Mutational analysis of a minibinder against a UBP-type domain-containing protein

The target was a UBP-type domain-containing protein, represented by the sequence: MKQCTHADALPHPEPEPRSETCPECLAEGTDPVQLRLCLVCGHVGCCDSSPRQHATAHHKETGHPVMRTFEPGENWRWCFVDHVLV

The starting design was a 70-residue minibinder: MEKIYDLDDLLDYLVKKFKLKSGTDAASFMIKELRKKSKKEAELVNEVFSQGNKADEKSFNKVKDLALSL

A model of the two together, with the target as the first chain:
């Protein structure tokens, strides 16, 4: 299986969420479908099924490589650079 | 016969079959769909997804069978 190293460089402990929901969605008047948490800085952004895909946009703007699901009952992490669960 | 050798293949399979936007949406989709009928199976999938590349073959095969059953 492919090894990803980006999760090895994450802050410990993980950053506090900067908000309870996606602030870009609030500012734009859109509704997030699901939420993601950036594990580098704590940005909370909407998922790719959401109209504006703010979590992916955050990765593109910052280069931050790893996020996790911010949905209740889910705890998987994703590397945007390597396109794998980590 | 499905050519699903790892979790990335499994997520791509779900994206294609259910016309989802991405692999991360597929991960949430699978957990939420399984939770509708079995919290135990949803938690198994959640645990295996949290292990990523470190999941053993036996656990991966259970998750693969669940994905194929959707």

All structures and binding outcomes described here were predicted computationally, and none was measured.

The first trial made L7→A in helix 1 of the starting design, the initial template, where the leucine rested against target L85. Once the mutation was introduced, the predicted interaction persisted essentially unaltered. Alanine only grazed L85, while binder D8 gained a hydrogen bond to that residue's backbone. The leucine contact therefore seemed either minor or readily compensated, and the template was kept.

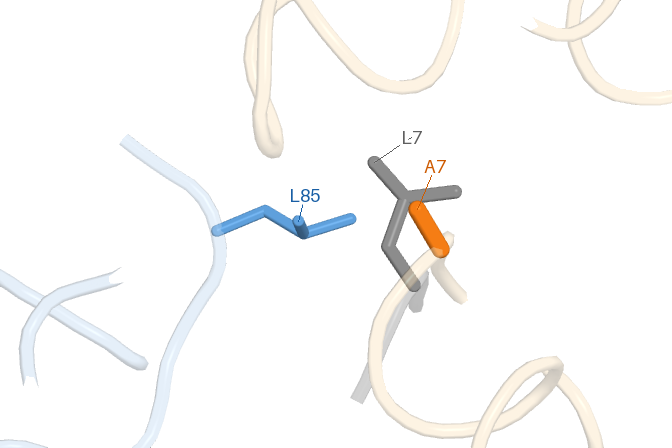
L7→A beside target L85, with the old side chain in gray, the new one in orange and target residues in blue. Throughout, dashed lines are the polar contacts of just the one model drawn; the discussion ignores those that don't recur across predictions.

The second trial combined E43→D/F49→R in helix 3. Binder E43 scarcely reached target G73, whereas F49 lay against target W76 and L85. The binder bearing both mutations was predicted to stick less well than the template and was set aside. D43 made no stable contact, R49 kept W76 but lost L85, and binder S50 lost its contact with target N75. A charge between hydrophobic side chains was the likelier cause, although the two mutations were not separated.

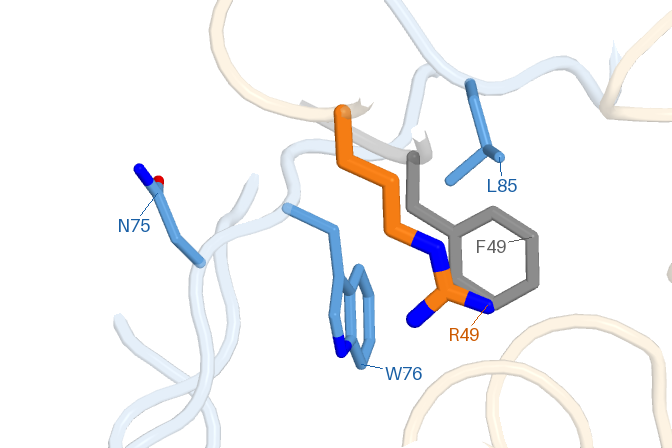
F49→R with target N75, W76 and L85.

In the third trial, the D8→N variant was built from the template, replacing a helix 1 aspartate that touched target V84. It was predicted to be the stronger binder and became the template. Asparagine retained the V84 contact and added a hydrogen bond to the backbone of target H83. The gain could have come from that bond or simply from removing a charge, which is costly to shield from water beside a nonpolar residue.

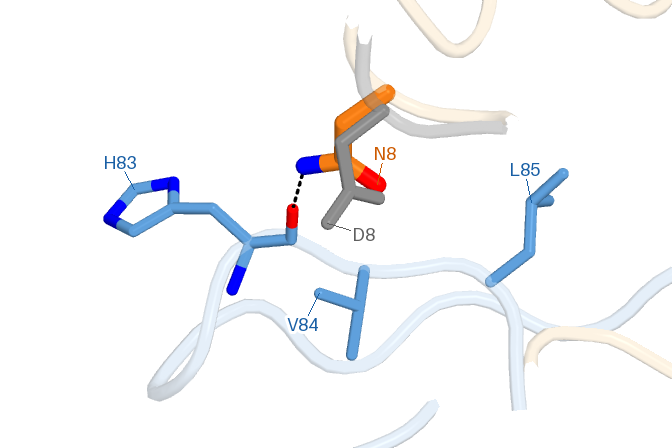
D8→N with target H83, V84 and L85.

The fourth trial evaluated S28→D in helix 2, where serine formed hydrogen bonds with target Q34, R36 and E74. This binder was computed to bind more weakly than the template, so serine stayed. Aspartate touched Q34, formed a salt bridge with R36 and hydrogen-bonded to target T69, but it also lay close to the negatively charged E74. Binder R35 and N46 both lost their bonds to the backbone of target G73, suggesting that repulsion unsettled this target loop and outweighed the new salt bridge.

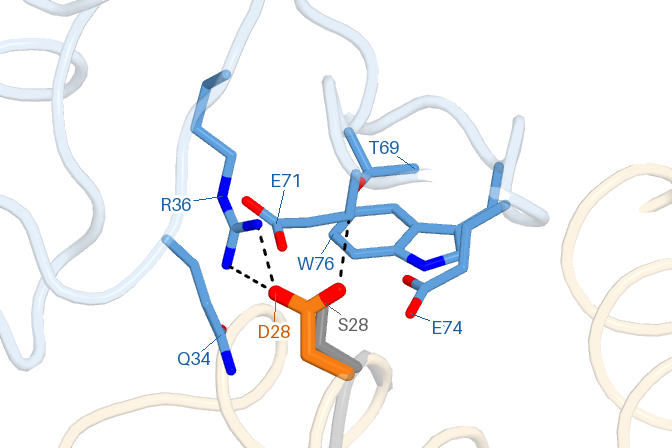
S28→D among target Q34, R36, T69 and E74.

The fifth trial placed G52→V in a binder loop, where glycine made only glancing contact with target L85 and V86. The modelled complex was about as tight as that of the template, and the mutation was not retained. Valine settled against both residues and binder S50 gained a hydrogen bond to the backbone of target W76, while binder N46 lost its bond to target G73. The added nonpolar contact at the end of the target chain apparently brought little net benefit.

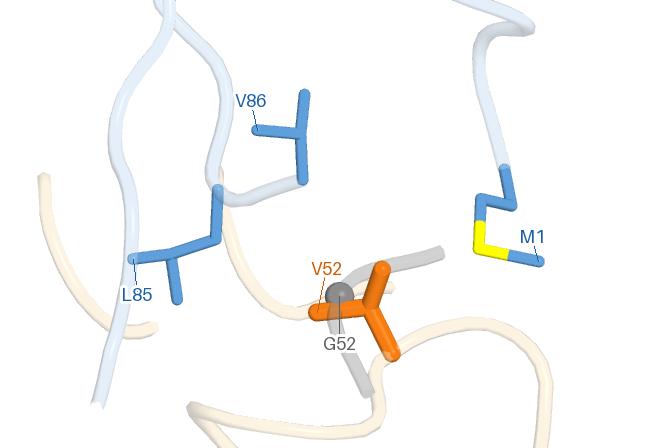
G52→V with target M1, L85 and V86.

The sixth trial introduced N46→K in helix 3. The asparagine touched target E74 and hydrogen-bonded to the backbones of target G73 and N75, as well as to the N75 side chain. The predicted effect on affinity was detrimental, and N46 was kept. Lysine merely leaned against G73. A short amide can both donate and accept hydrogen bonds, which probably suited this loop better than a long, flexible side chain that can only donate them.

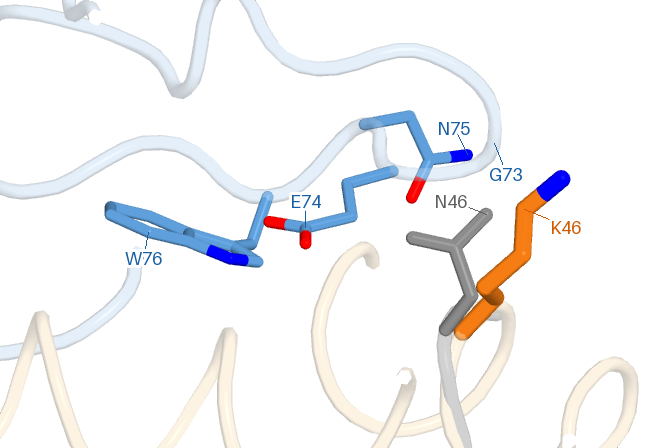
N46→K beside target G73, E74, N75 and W76.

The seventh trial paired D25→H/F49→Y. In helix 2, D25 formed a salt bridge with target R36, hydrogen-bonded to the backbone and side chain of target S49, and sat against the like-charged target D48. Binder F49 contacted target W76 and L85. Once the pair was introduced, the predicted interaction weakened, and the template stood. Histidine kept only a hydrogen bond to S49, and binder K21 and S22 lost hold of D48. Since tyrosine preserved the contacts of F49, the disrupted polar network was the more visible explanation, though neither mutation was tested alone.

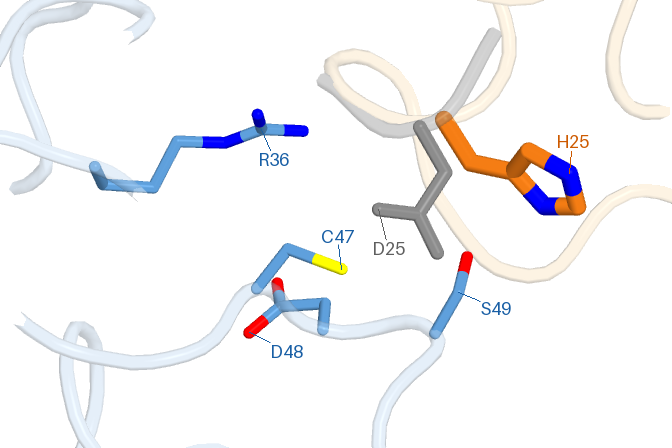
D25→H with target R36, C47, D48 and S49.

The eighth trial made T24→P near the start of helix 2, where threonine nestled against target M67, W76 and W78. The binder bearing proline was expected to stick better than the template and took its place. Proline touched the same residues, while binder S50 gained a bond to the W76 backbone and binder N46 lost its bond to target G73. The nonpolar ring plausibly suited this hydrophobic patch better than a hydroxyl group did, and it may also have stiffened the first helical turn, where proline is well tolerated.

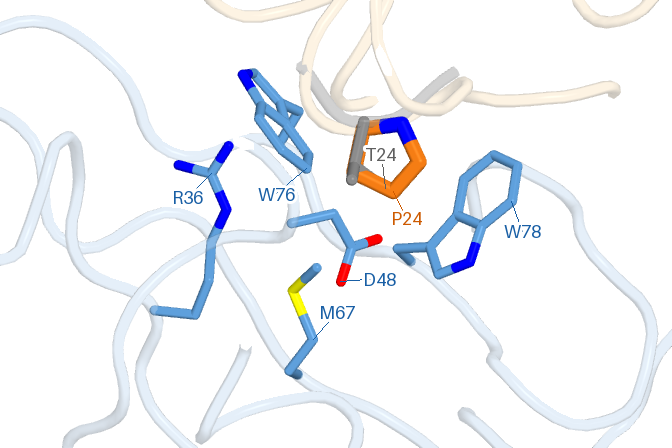
T24→P against target M67, W76 and W78.

For the ninth trial, the S22→E/F49→V variant was built from the new template. Binder S22, in the loop before helix 2, touched and hydrogen-bonded to target D48, while binder F49 spanned target W76 and L85. The variant was predicted to be by far the weaker binder and was discarded. Glutamate found no lasting partner, valine reached only W76, and binder K21 lost target S49. Replacing a hydrogen-bond donor with an acid near D48 and shrinking the hydrophobic side chain could both have contributed.

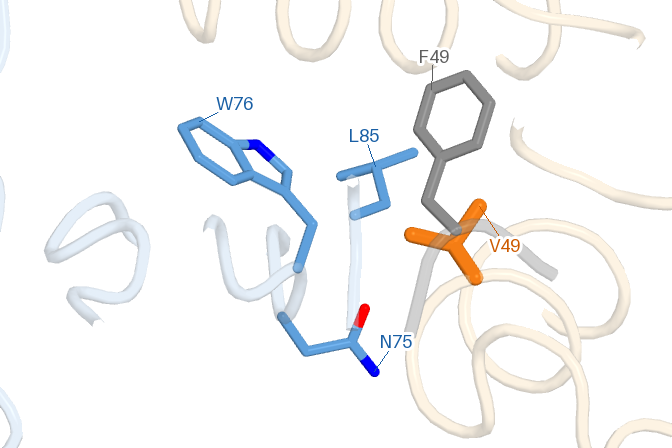
F49→V, from the double mutant, with target N75, W76 and L85.

The tenth trial evaluated P24→E, replacing the proline seated on target M67, W76 and W78. This binder was predicted to bind more weakly than the template, and proline remained. Glutamate kept those contacts and gained a salt bridge with target R36, but it pressed close to the acidic target D48. Charge repulsion, the cost of burying a carboxylate in a hydrophobic patch and the loss of proline's rigidity may together have exceeded the value of the salt bridge.

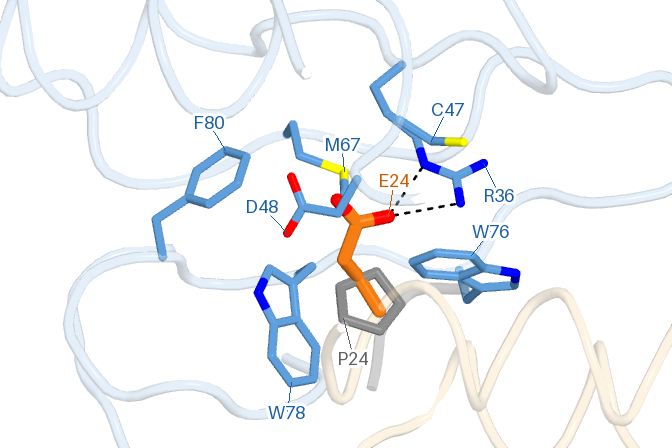
P24→E among target R36, D48, M67, W76 and W78.

The eleventh trial made F49→V alone, again replacing the ring that lay on target W76 and L85. The modelled complex was less tight than that of the template, which was kept. Valine still touched both residues here, although binder S28 lost its hydrogen bond to target R36. A small, β-branched side chain probably covered the patch less fully and suited helix 3 less well. The loss was milder than in the ninth trial, implying that S22→E had carried a cost of its own.

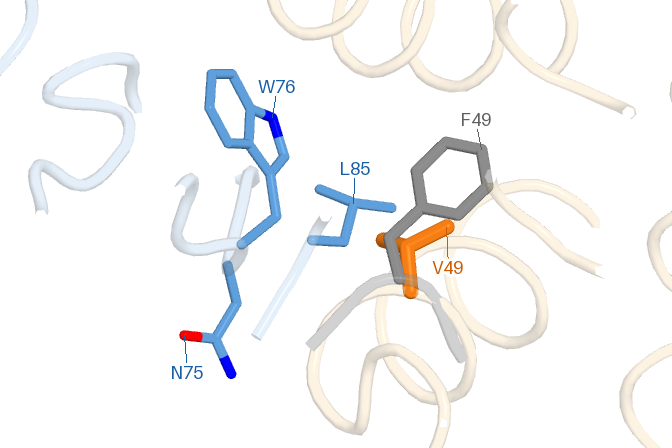
F49→V as a single mutation, with target N75, W76 and L85.

The twelfth trial combined D25→L/F49→Y. Binder D25 held target R36 by a salt bridge and target S49 by hydrogen bonds, and touched target C47 and D48. Binder F49 met target W76 and L85. The predicted effect on affinity was strongly detrimental, and neither mutation was kept. Leucine lay against C47, D48 and S49 without any polar bond, while binder K21 lost its contacts and binder S22 its bond to D48. Tyrosine again preserved the contacts of F49. As in the seventh trial, this pointed to the missing carboxylate, without excluding a cost from tyrosine.

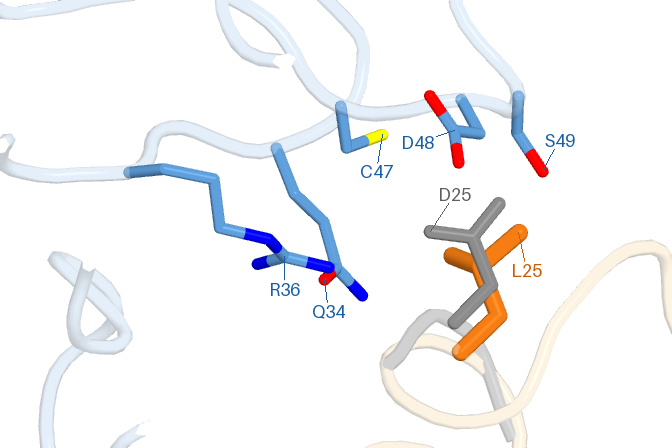
D25→L with target R36, C47, D48 and S49.

The thirteenth trial introduced L11→Y in helix 1, at a leucine that contacted target L85. With this mutation in place, the computed interaction weakened, so leucine was retained. Tyrosine reached target W78 as well as L85, but binder L7 lost L85, binder N8 lost target V84, and binder S50 lost its bond to target W76. The bulkier ring may have wedged its neighbours away from the target.

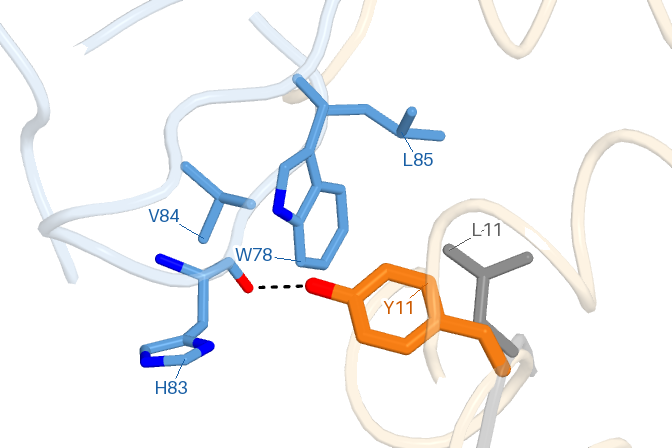
L11→Y with target W78, H83, V84 and L85.

The fourteenth trial joined M1→Q/G23→P. Binder M1 had no persistent contact with the target, and G23, at the start of helix 2, only brushed target W78. The binder bearing both mutations was predicted to stick better than the template, and both were carried forward. Q1 likewise made no lasting contact, whereas P23 rested against W78. Added contact and a less flexible backbone made proline the more plausible contributor, but its effect was not isolated.

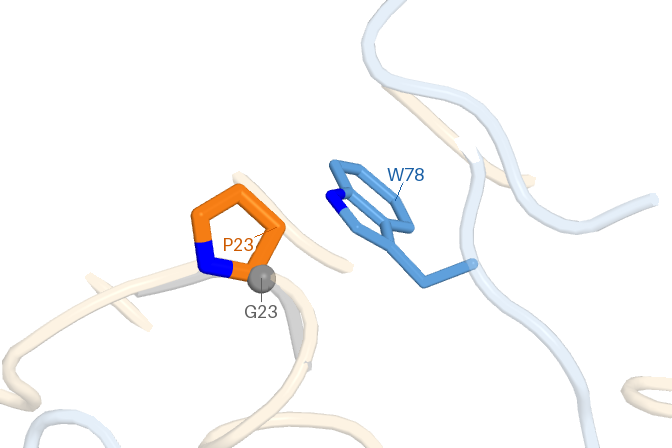
G23→P beside target W78.

In the fifteenth trial, the N8→L variant was built from this template, removing the amide that bonded to the backbone of target H83 and touched target V84. It was predicted to be neither appreciably stronger nor weaker, and asparagine stayed. Leucine lay against H83 with no hydrogen bond. Its tolerance suggested that the earlier gain at this position owed more to removing the negative charge than to that particular bond.

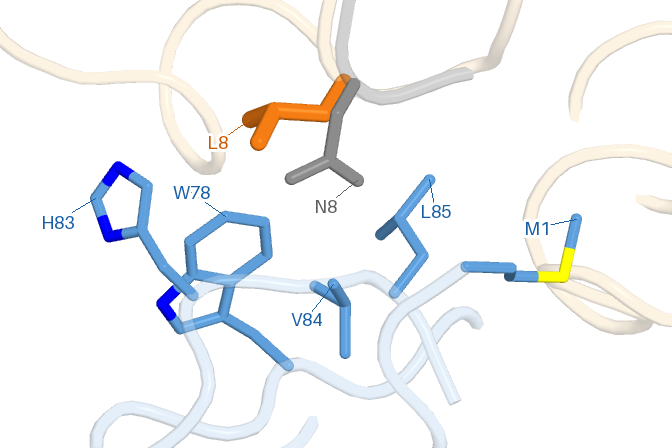
N8→L with target H83, V84 and L85.

The sixteenth trial evaluated P23→K, at the proline that contacted target W78. This binder was expected to bind about as strongly as the template, which was left unchanged. Lysine also lay against W78, presumably through its aliphatic stem, while binder N8 lost contact with target V84. Position 23 thus seemed to benefit from a side chain able to reach the tryptophan, with no specific need for proline.

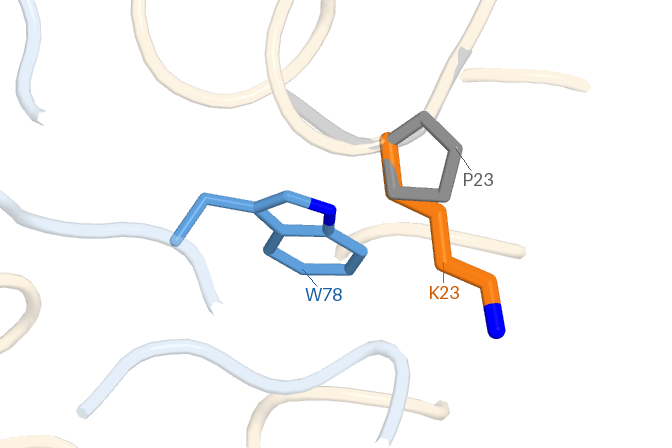
P23→K beside target W78.

The seventeenth trial made F49→M/S50→Y in helix 3. F49 lay on target W76 and L85, and S50 hydrogen-bonded to target N75 and the W76 backbone. The modelled complex was about as tight as that of the template, and the pair was not adopted. Methionine kept both hydrophobic contacts, while tyrosine exchanged the serine's hydrogen bonds for surface contact with target N75, W76 and R77. Each mutation may have been neutral, or one may have offset the other.

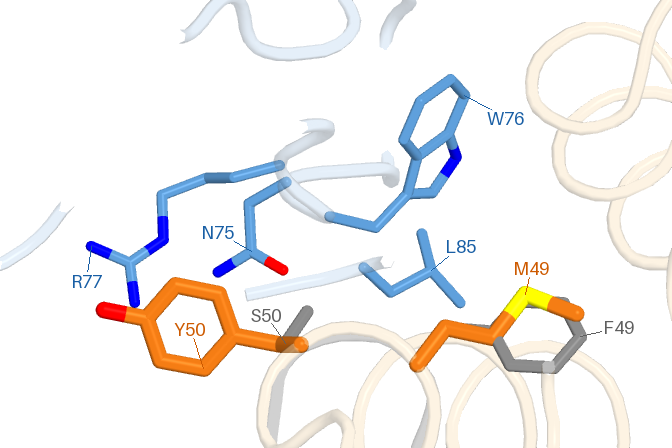
F49→M/S50→Y with target N75, W76, R77 and L85.

The best design overall was the template established in the fourteenth trial, which carried M1→Q/D8→N/G23→P/T24→P. It was predicted to bind far better than the starting design, and its interface was modelled with confidence.

Its sequence was: QEKIYDLNDLLDYLVKKFKLKSPPDAASFMIKELRKKSKKEAELVNEVFSQGNKADEKSFNKVKDLALSL

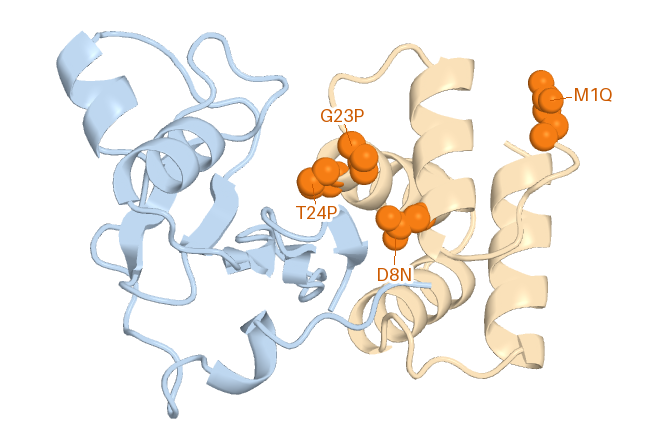
The final complex, with the target in pale blue, the binder in pale orange and the side chains that differ from the starting design as orange spheres.

Taken together, the predictions favored nonpolar side chains of fitting size over the target surface formed by M67, W76, W78 and L85. Proline was the best residue tried at binder position 24, and either proline or lysine served at 23. Position 49 favored a large hydrophobic residue, namely phenylalanine or, alongside Y50, methionine. In helix 1, position 8 favored an uncharged side chain and position 11 leucine over tyrosine. Shortening L7 or enlarging loop residue G52 made little difference.

Around that surface, the predictions favored short polar side chains on the binder: S22 for target D48, D25 for target R36 and S49, S28 for target Q34 and E74, and N46 for the target loop around N75. Binder K32 also formed salt bridges with target E71 and E74, although its importance was not tested. The changes to avoid were new acids at binder positions 22, 24 and 28, near target D48 or E74, along with loss of the D25 carboxylate or N46 amide and a small or charged residue at 49. A new salt bridge or a larger contact did not improve predicted binding when it came at the expense of these existing interactions.